The target was a phosphohistidine phosphatase from Rhodopirellula: MGWEPLRTICSFAGSNRFVPPPSADPTQMRLILMRHAKSDWADARLSDHERPLNARGRRDAPRIAGWMQDNGCQPDFLLSSDSKRTRETAAFLNSRWDSTVPTYFSLDLYLASASAIFQMIRSTKQWLADENGTSISTPETLLVLGHNPGISAAASELLGHSCGFPTAGLAVFECEVSSWSDELGPENCEVWKEIRPKQLP

The starting design was a 72-residue minibinder: MPSVRVEFNGKSIILELQGDPRKAIIYDGDEVTEVSSEAKVEDDEENDVTIITMDLEYKGKTLTVTAVVEDP

Predicted complex (target, then binder):
């Protein structure tokens, strides 16, 4: 039975006795750590930063986006490296969702270490604002789109054991935090699902 | 930068790839030569890598070099 993140059901006392609310909030903040889709090495003139997706990457990104949509974990916000391959991955994700999810592209996430990735997540004042500097509401589902080995190392820290992502691979964590500026770790993040393109039809 | 040691005319030479397998620097004793070539680029979906194969011309012989490349 699938999760429906857009529905929160709260019971009022509607009878002749008080029924206390559930002791646990069924809604959790979610972090998705994702590696960009496969890049294209055919053009030797391109710098690493400018290398685009190849045909497999352009096929895989929509398939991963479809899985996120079907499983109720389509993100509310994207934090992404500013490289060509991460920008194109994001573009193919949005195209499949038929939406434009608010996105912050940052050179600080390009080939970033695990610690730099977590520092960017915590730096909500940098990324959680519109073009006019007005604060955007806190995303319930945040996708971080990055590179190996840092994105895999970040996932490994939350899991408490070694995890390696293939291109377009991701892990979804349910995080018991009240803000993305809070510390994330294995004590407050629990993996819900790990997905690889090879697992999808 | 990855380096590969190969056998050439009965001796060992070193190829240093220039971040792009289409260019290589060959260290043959004190002799340093830069070579370039067209490359065959293949997507190895099973292993999630790119296979780049070059036939380099060096001193009248063809050296076939294969690089296995992961996306950073």
């Amino acid at each position: 039975m699938g999760w429906e993140p857009l529905r929160t059901i709260c019971s009022f006392a509607g009878s002749n006795r008080f029924v206390p609310p559930p002791s646990a909030d069924p809604t959790q903040m979610r972090l998705i750590l994702m590696r960009h889709a496969k890049s294209d090495w055919a053009d030797a003139r391109l710098s690493d930063h400018e290398r685009p997706l190849n045909a497999r990457g352009r096929r895989d990104a929509p398939r991963i986006a479809g899985w996120m949509q079907d499983n109720g974990c389509q993100p509310d916000f994207l934090l992404s490296s500013d490289s060509k391959r991460t920008r194109e991955t994001a573009a193919f994700l949005n195209s499949r969702w038929d939406s434009t999810v608010p996105t912050y592209f940052s050179l600080d996430l390009y080939l970033a270490s695990a610690s730099a990735i977590f520092q960017m997540i915590r730096s909500t004042k940098q990324w959680l604002a519109d073009e006019n500097g007005t604060s955007i509401s806190t995303p319930e589902t945040l996708l971080v789109l990055g590179h190996n080995p840092g994105i895999s190392a970040a996932a490994s820290e939350l899991l408490g054991h070694s995890c390696g992502f293939p291109t377009a691979g991701l892990a979804v964590f349910e995080c018991e935090v009240s803000s993305w500026s809070d510390e994330l770790g294995p004590e407050n993040c629990e993996v819900w699902k790990e997905i690889r393109p090879k697992q999808l039809p | 930068m990855p380096s590969v040691r190969v056998e050439f005319n009965g001796k060992s030479i070193i190829l240093e790839l220039q971040g792009d397998p289409r260019k290589a620097i060959i260290y043959d004793g004190d002799e340093v030569t830069e070579v370039s070539s067209e490359a065959k680029v293949e997507d190895d979906e099973e292993n999630d890598v790119t296979i780049i194969t070059m036939d380099l011309e060096y001193k009248g012989k063809t050296l076939t070099v294969t690089a296995v490349v992961e996306d950073p």

The site combined a loop bearing the target's Trp41 with a basic patch that included Arg35, Lys38, Arg56 and Arg59. The binder met the tryptophan with strand residues and the patch with acidic side chains. All structures and binding outcomes here are computational predictions, not assay results.

The first step changed aspartate 43, on strand 4, and the terminal proline 72 both to tyrosine, and was predicted to destabilize the complex severely. The binder's Asp43 had hydrogen-bonded to the target's Asn54 and formed a salt bridge with Arg56, while Pro72 had rested against the target's Trp41. The variant could not be placed reliably. Lost charge or added bulk could have been responsible, and neither substitution could be blamed alone.

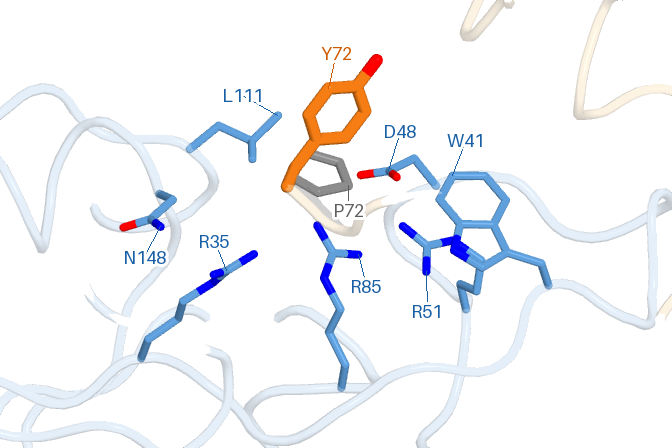
Proline 72 to tyrosine, with the old side chain gray, the new one orange and target residues, including Trp41, Arg85 and Leu111, blue. Throughout, dashed lines are the polar contacts of just the one model drawn; the text goes by what most predictions agree on, which may be fewer bonds.

With aspartate 48 changed to tyrosine and aspartate 71 to histidine, predicted binding worsened greatly. The binder's Asp48, on strand 5, had paired with the target's Arg35 and Arg56, and its loop residue Asp71 with Lys38. No dependable pose emerged, plausibly because the basic patch had lost these charge partners.

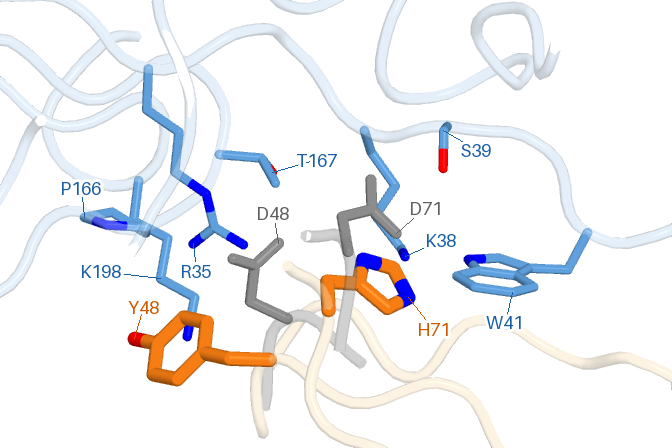
Aspartate 48 to tyrosine and aspartate 71 to histidine, laid onto the earlier pose near the target's Arg35, Lys38 and Thr167.

The proline 2 to leucine variant was expected to bind about equally well. Neither residue at this loop position made steady contact with the target. The binder's Arg22 gained a hydrogen bond to the backbone of the target's Trp41, but the starting design remained the current lead.

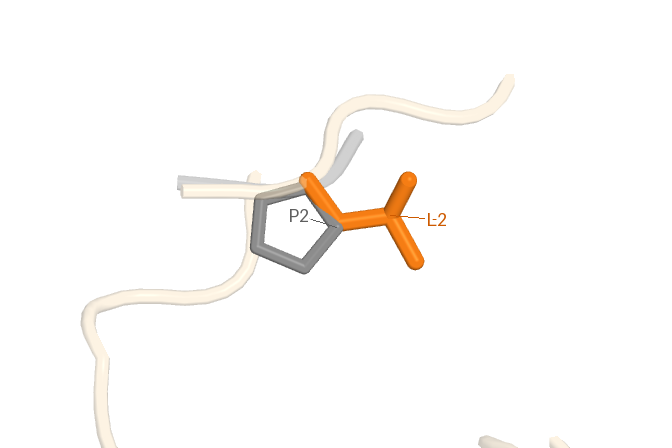
Proline 2 to leucine, with no target residue close enough to draw.

After a substitution of aspartate 20 to serine, the modelled complex stayed about as stable as before. Both side chains lay against the target's Ala44, suggesting that this loop contact did not need a charge.

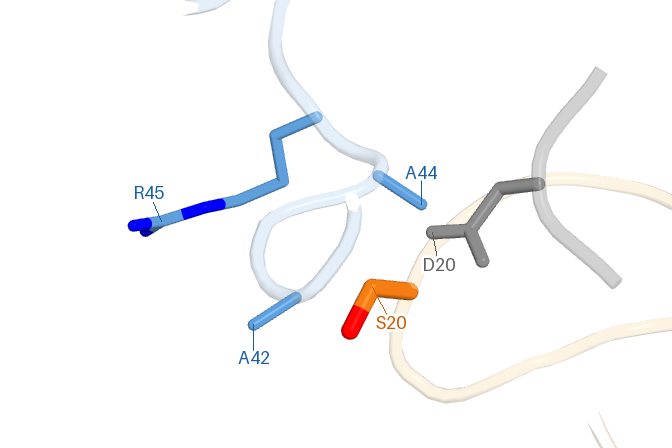
Aspartate 20 to serine near the target's Ala42, Ala44 and Arg45, with the old binder laid onto the new pose.

According to the prediction, proline 72 to lysine made the binder no better or worse at holding the target. Lysine leaned on the target's Leu111 instead of Trp41, and its backbone kept a hydrogen bond to His36 while losing those to Arg85 and His147. The terminus apparently tolerated some rearrangement.

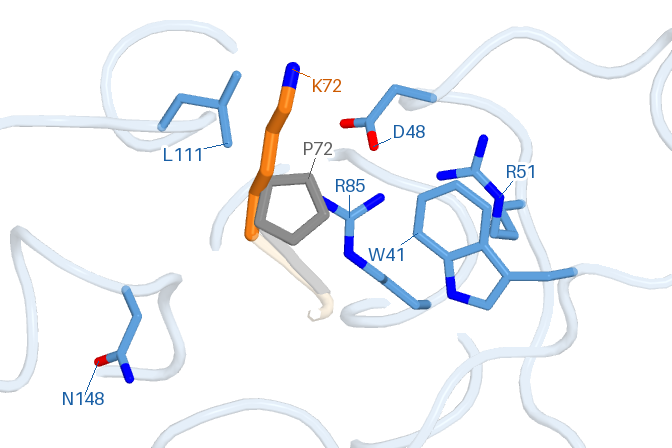
Proline 72 to lysine among the target's Trp41, Arg85 and Leu111.

Changing asparagine 47 to threonine gave no real shift in predicted binding. Either residue only grazed the target's Lys198, so this loop side chain probably contributed little.

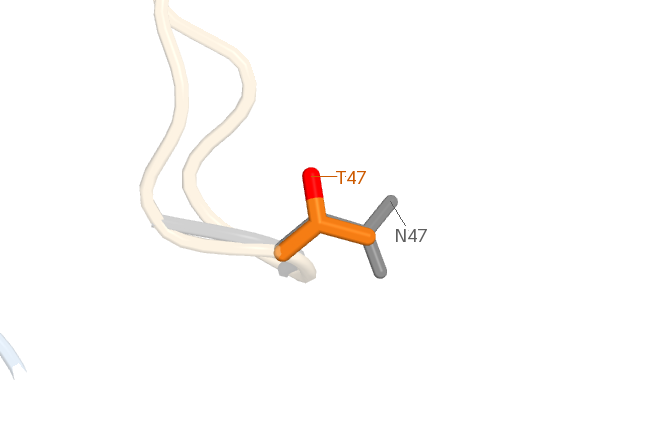
Asparagine 47 to threonine, with no target residue near enough to show.

The next step, glutamate 45 to aspartate, left the computed stability essentially unchanged. The shorter loop side chain formed a salt bridge with the target's Arg56 in place of Arg59, while the binder's Asp43 lost its own bridge to Arg56. Charge pairing seemed to have been redistributed without benefit.

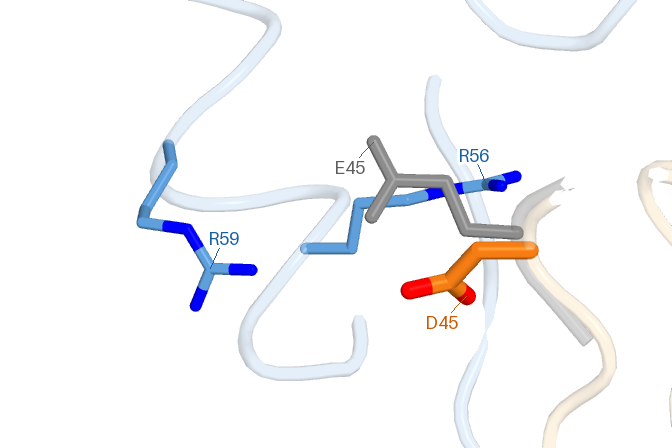
Glutamate 45 to aspartate beside the target's Arg56 and Arg59.

When valine 69 to leucine was combined with proline 72 to glutamate, predicted binding held. On strand 6, leucine touched the target's Trp41 as valine had. Glu72 gave up proline's contact with that ring but retained the hydrogen bonds to the target's His36, Arg85 and His147. These came from the binder's backbone, which may explain why so different a side chain was tolerated.

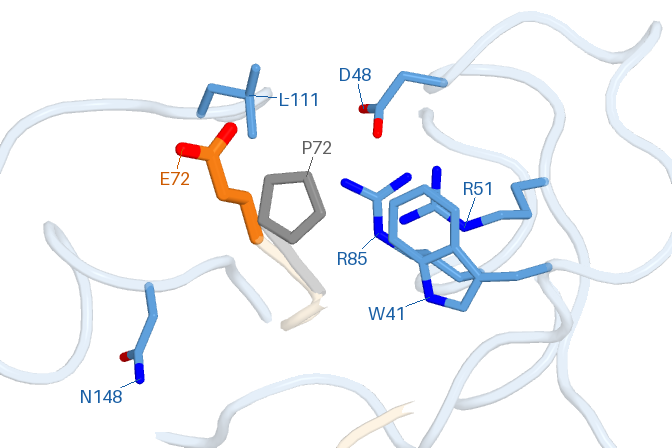
Proline 72 to glutamate near the target's Trp41, Arg51 and Arg85.

The aspartate 48 to leucine variant was predicted to bind far worse, and its placement was uncertain. Besides bridging the target's Arg35 and Arg56, the aspartate had hydrogen-bonded to both the side chain and backbone of Thr167. Leucine has a similar branched shape but offers none of that polar chemistry. Made alone, this substitution pointed to the carboxylate as an anchor.

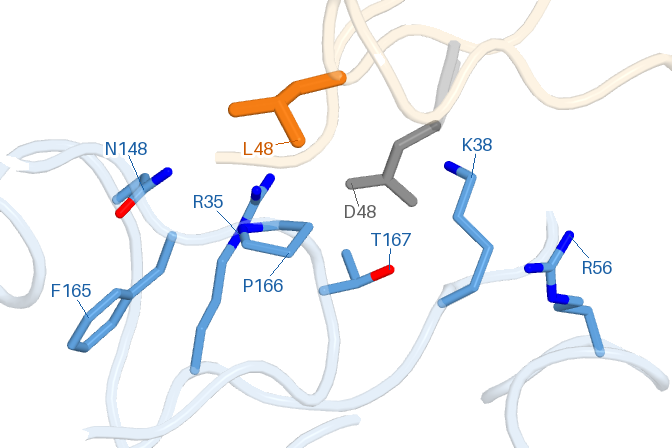
Aspartate 48 to leucine among the target's Arg35, Arg56, Pro166 and Thr167.

Owing to a substitution of isoleucine 52 to phenylalanine, the modelled complex strengthened. From strand 5, isoleucine had scarcely reached the target's Trp41, whereas phenylalanine settled against it. The larger aromatic surface probably suited the indole ring, outweighing the loss of some packing elsewhere against the target's Ala42, Ala44 and Arg56. This variant became the current lead.

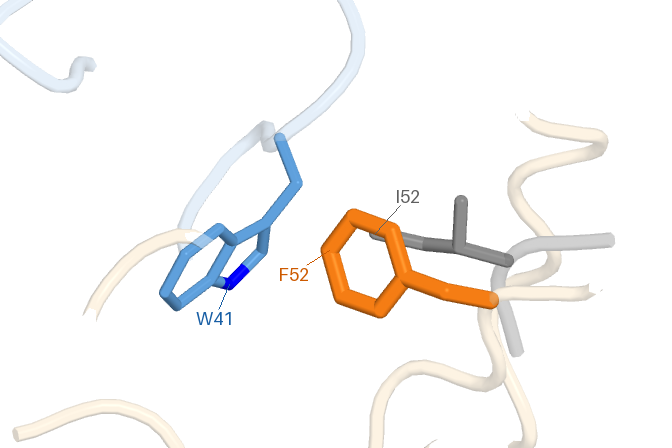
Isoleucine 52 to phenylalanine beside the target's Trp41.

On that background, proline 2 to leucine with aspartate 20 to glutamate made the binder no better or worse at holding the target, by prediction. Leu2 reached the target's Trp41, Glu20 lay against Arg45, and the binder's Gly19 gained a backbone hydrogen bond with the target's Ala44. The binder's Arg22, however, lost its bond to the target's Ala42 backbone. The contacts did not clearly explain the lack of gain, and neither substitution was kept.

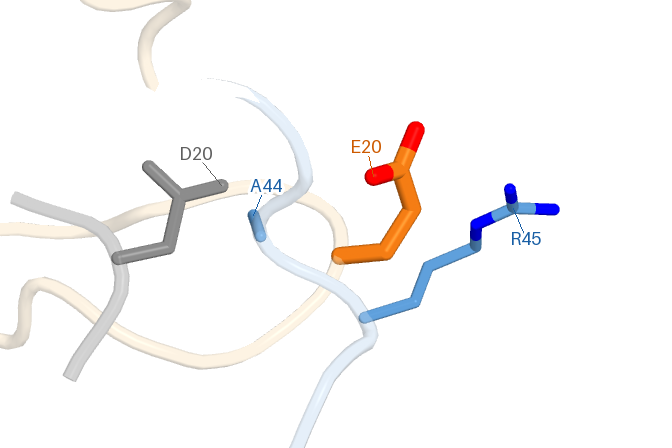
Aspartate 20 to glutamate near the target's Ala44 and Arg45, with the old binder laid onto the new pose.

Introducing arginine 22 to methionine and glutamate 45 to lysine, both in loops, brought a steep decline in predicted binding. Arg22 had hydrogen-bonded to the target's backbone at Trp41 and Ala42, and Glu45 had paired with Arg59. Methionine's side chain cannot donate such bonds, and lysine would bring positive charge toward arginines. Either could have hurt, but the model gave no trustworthy pose, and the pair was dropped.

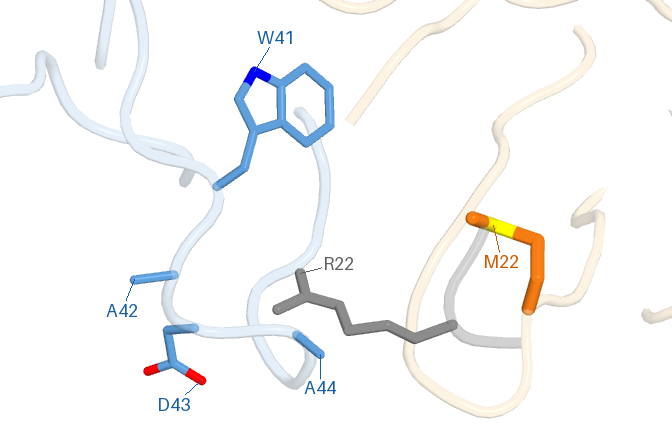
Arginine 22 to methionine beside the target's Trp41, Ala42, Asp43 and Ala44.

Valine 41 to lysine, together with aspartate 48 to serine, greatly destabilized the predicted complex, leaving no well-defined arrangement. The binder's Val41, on strand 4, had packed against the target's Trp41. Given the earlier leucine result, losing the carboxylate at position 48 might have sufficed, so the lysine's effect remained unknown. The current lead stood.

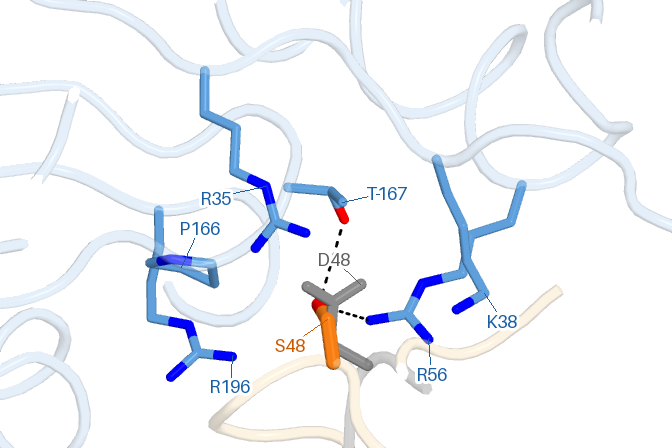
Aspartate 48 to serine among the target's Arg35, Arg56 and Thr167.

The threonine 50 to serine variant was expected to bind about as well as the current lead, and was not kept. On strand 5, serine preserved the hydrogen bond to the target's Lys38 but lost threonine's packing and hydrogen bond with Trp41. A small hydroxyl side chain appeared to be enough here.

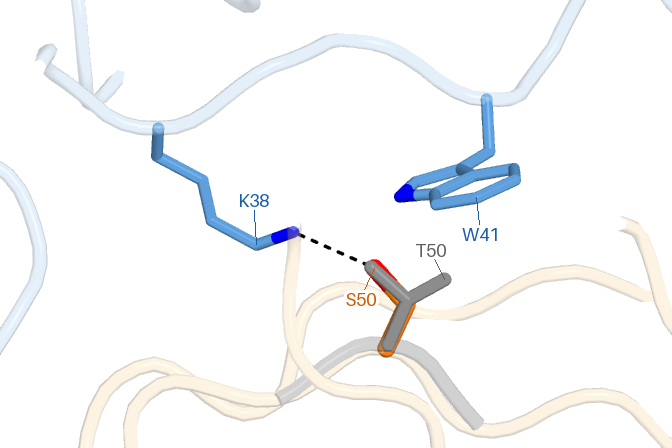
Threonine 50 to serine beside the target's Lys38 and Trp41.

With glutamate 16 changed to phenylalanine and glutamine 18 to valine, the modelled complex strengthened. Neither original residue had steadily touched the target, nor did Phe16 on strand 2. Val18, in a loop, now packed against the target's Trp41, as did the binder's Pro2 and Leu17. The binder's Gly19 gained a backbone hydrogen bond with the target's Ala44, while Arg22 lost its bond to the target's Ala42. A fuller nonpolar enclosure of the tryptophan was a likely explanation, although neither substitution was tested alone. Both were kept.

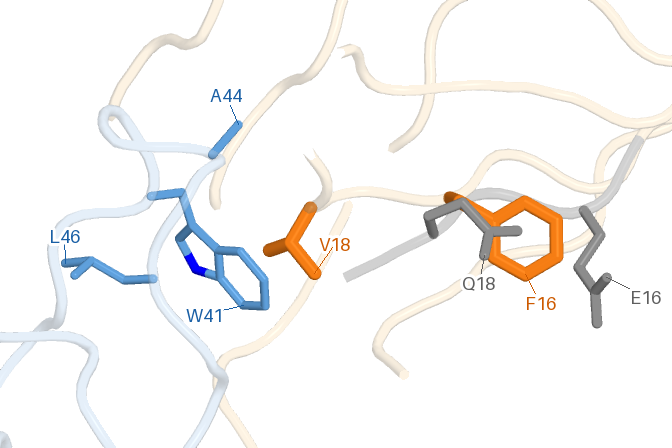
Glutamate 16 to phenylalanine and glutamine 18 to valine, with the target's Trp41, Ala44 and Leu46 and the old binder laid onto the new pose.

The best design carried Phe16, Val18 and Phe52, had a confidently modelled interface, and was predicted to bind far better than the start: MPSVRVEFNGKSIILFLVGDPRKAIIYDGDEVTEVSSEAKVEDDEENDVTIFTMDLEYKGKTLTVTAVVEDP

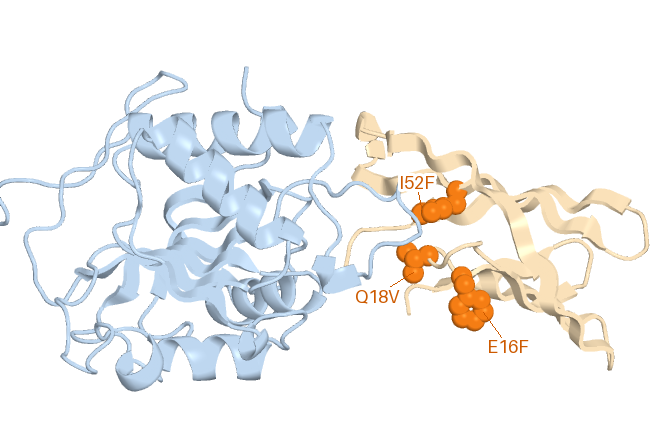
The whole final complex, with the target pale blue, the binder pale orange and the side chains that differ from the start as orange spheres.

The predictions favored a binder that surrounded the target's Trp41 with nonpolar side chains: an aromatic ring at binder position 52, alongside Pro2, Leu17, Val41, Val69 and Val18, whose benefit was seen only together with Phe16. They also favored acidic residues facing the basic patch, most clearly the binder's Asp48, since every variant lacking it fared far worse. The binder's Asp43, Asp71, Arg22 and an acid at position 45 looked worth preserving, although each was lost only in a paired substitution.

Binder positions 2, 20, 47, 50 and 69 tolerated the alternatives tried without predicted gain, and position 72 accepted lysine or glutamate, while tyrosine there remained suspect. Above all, the predictions argued against replacing the carboxylates at the basic patch with neutral or positive side chains.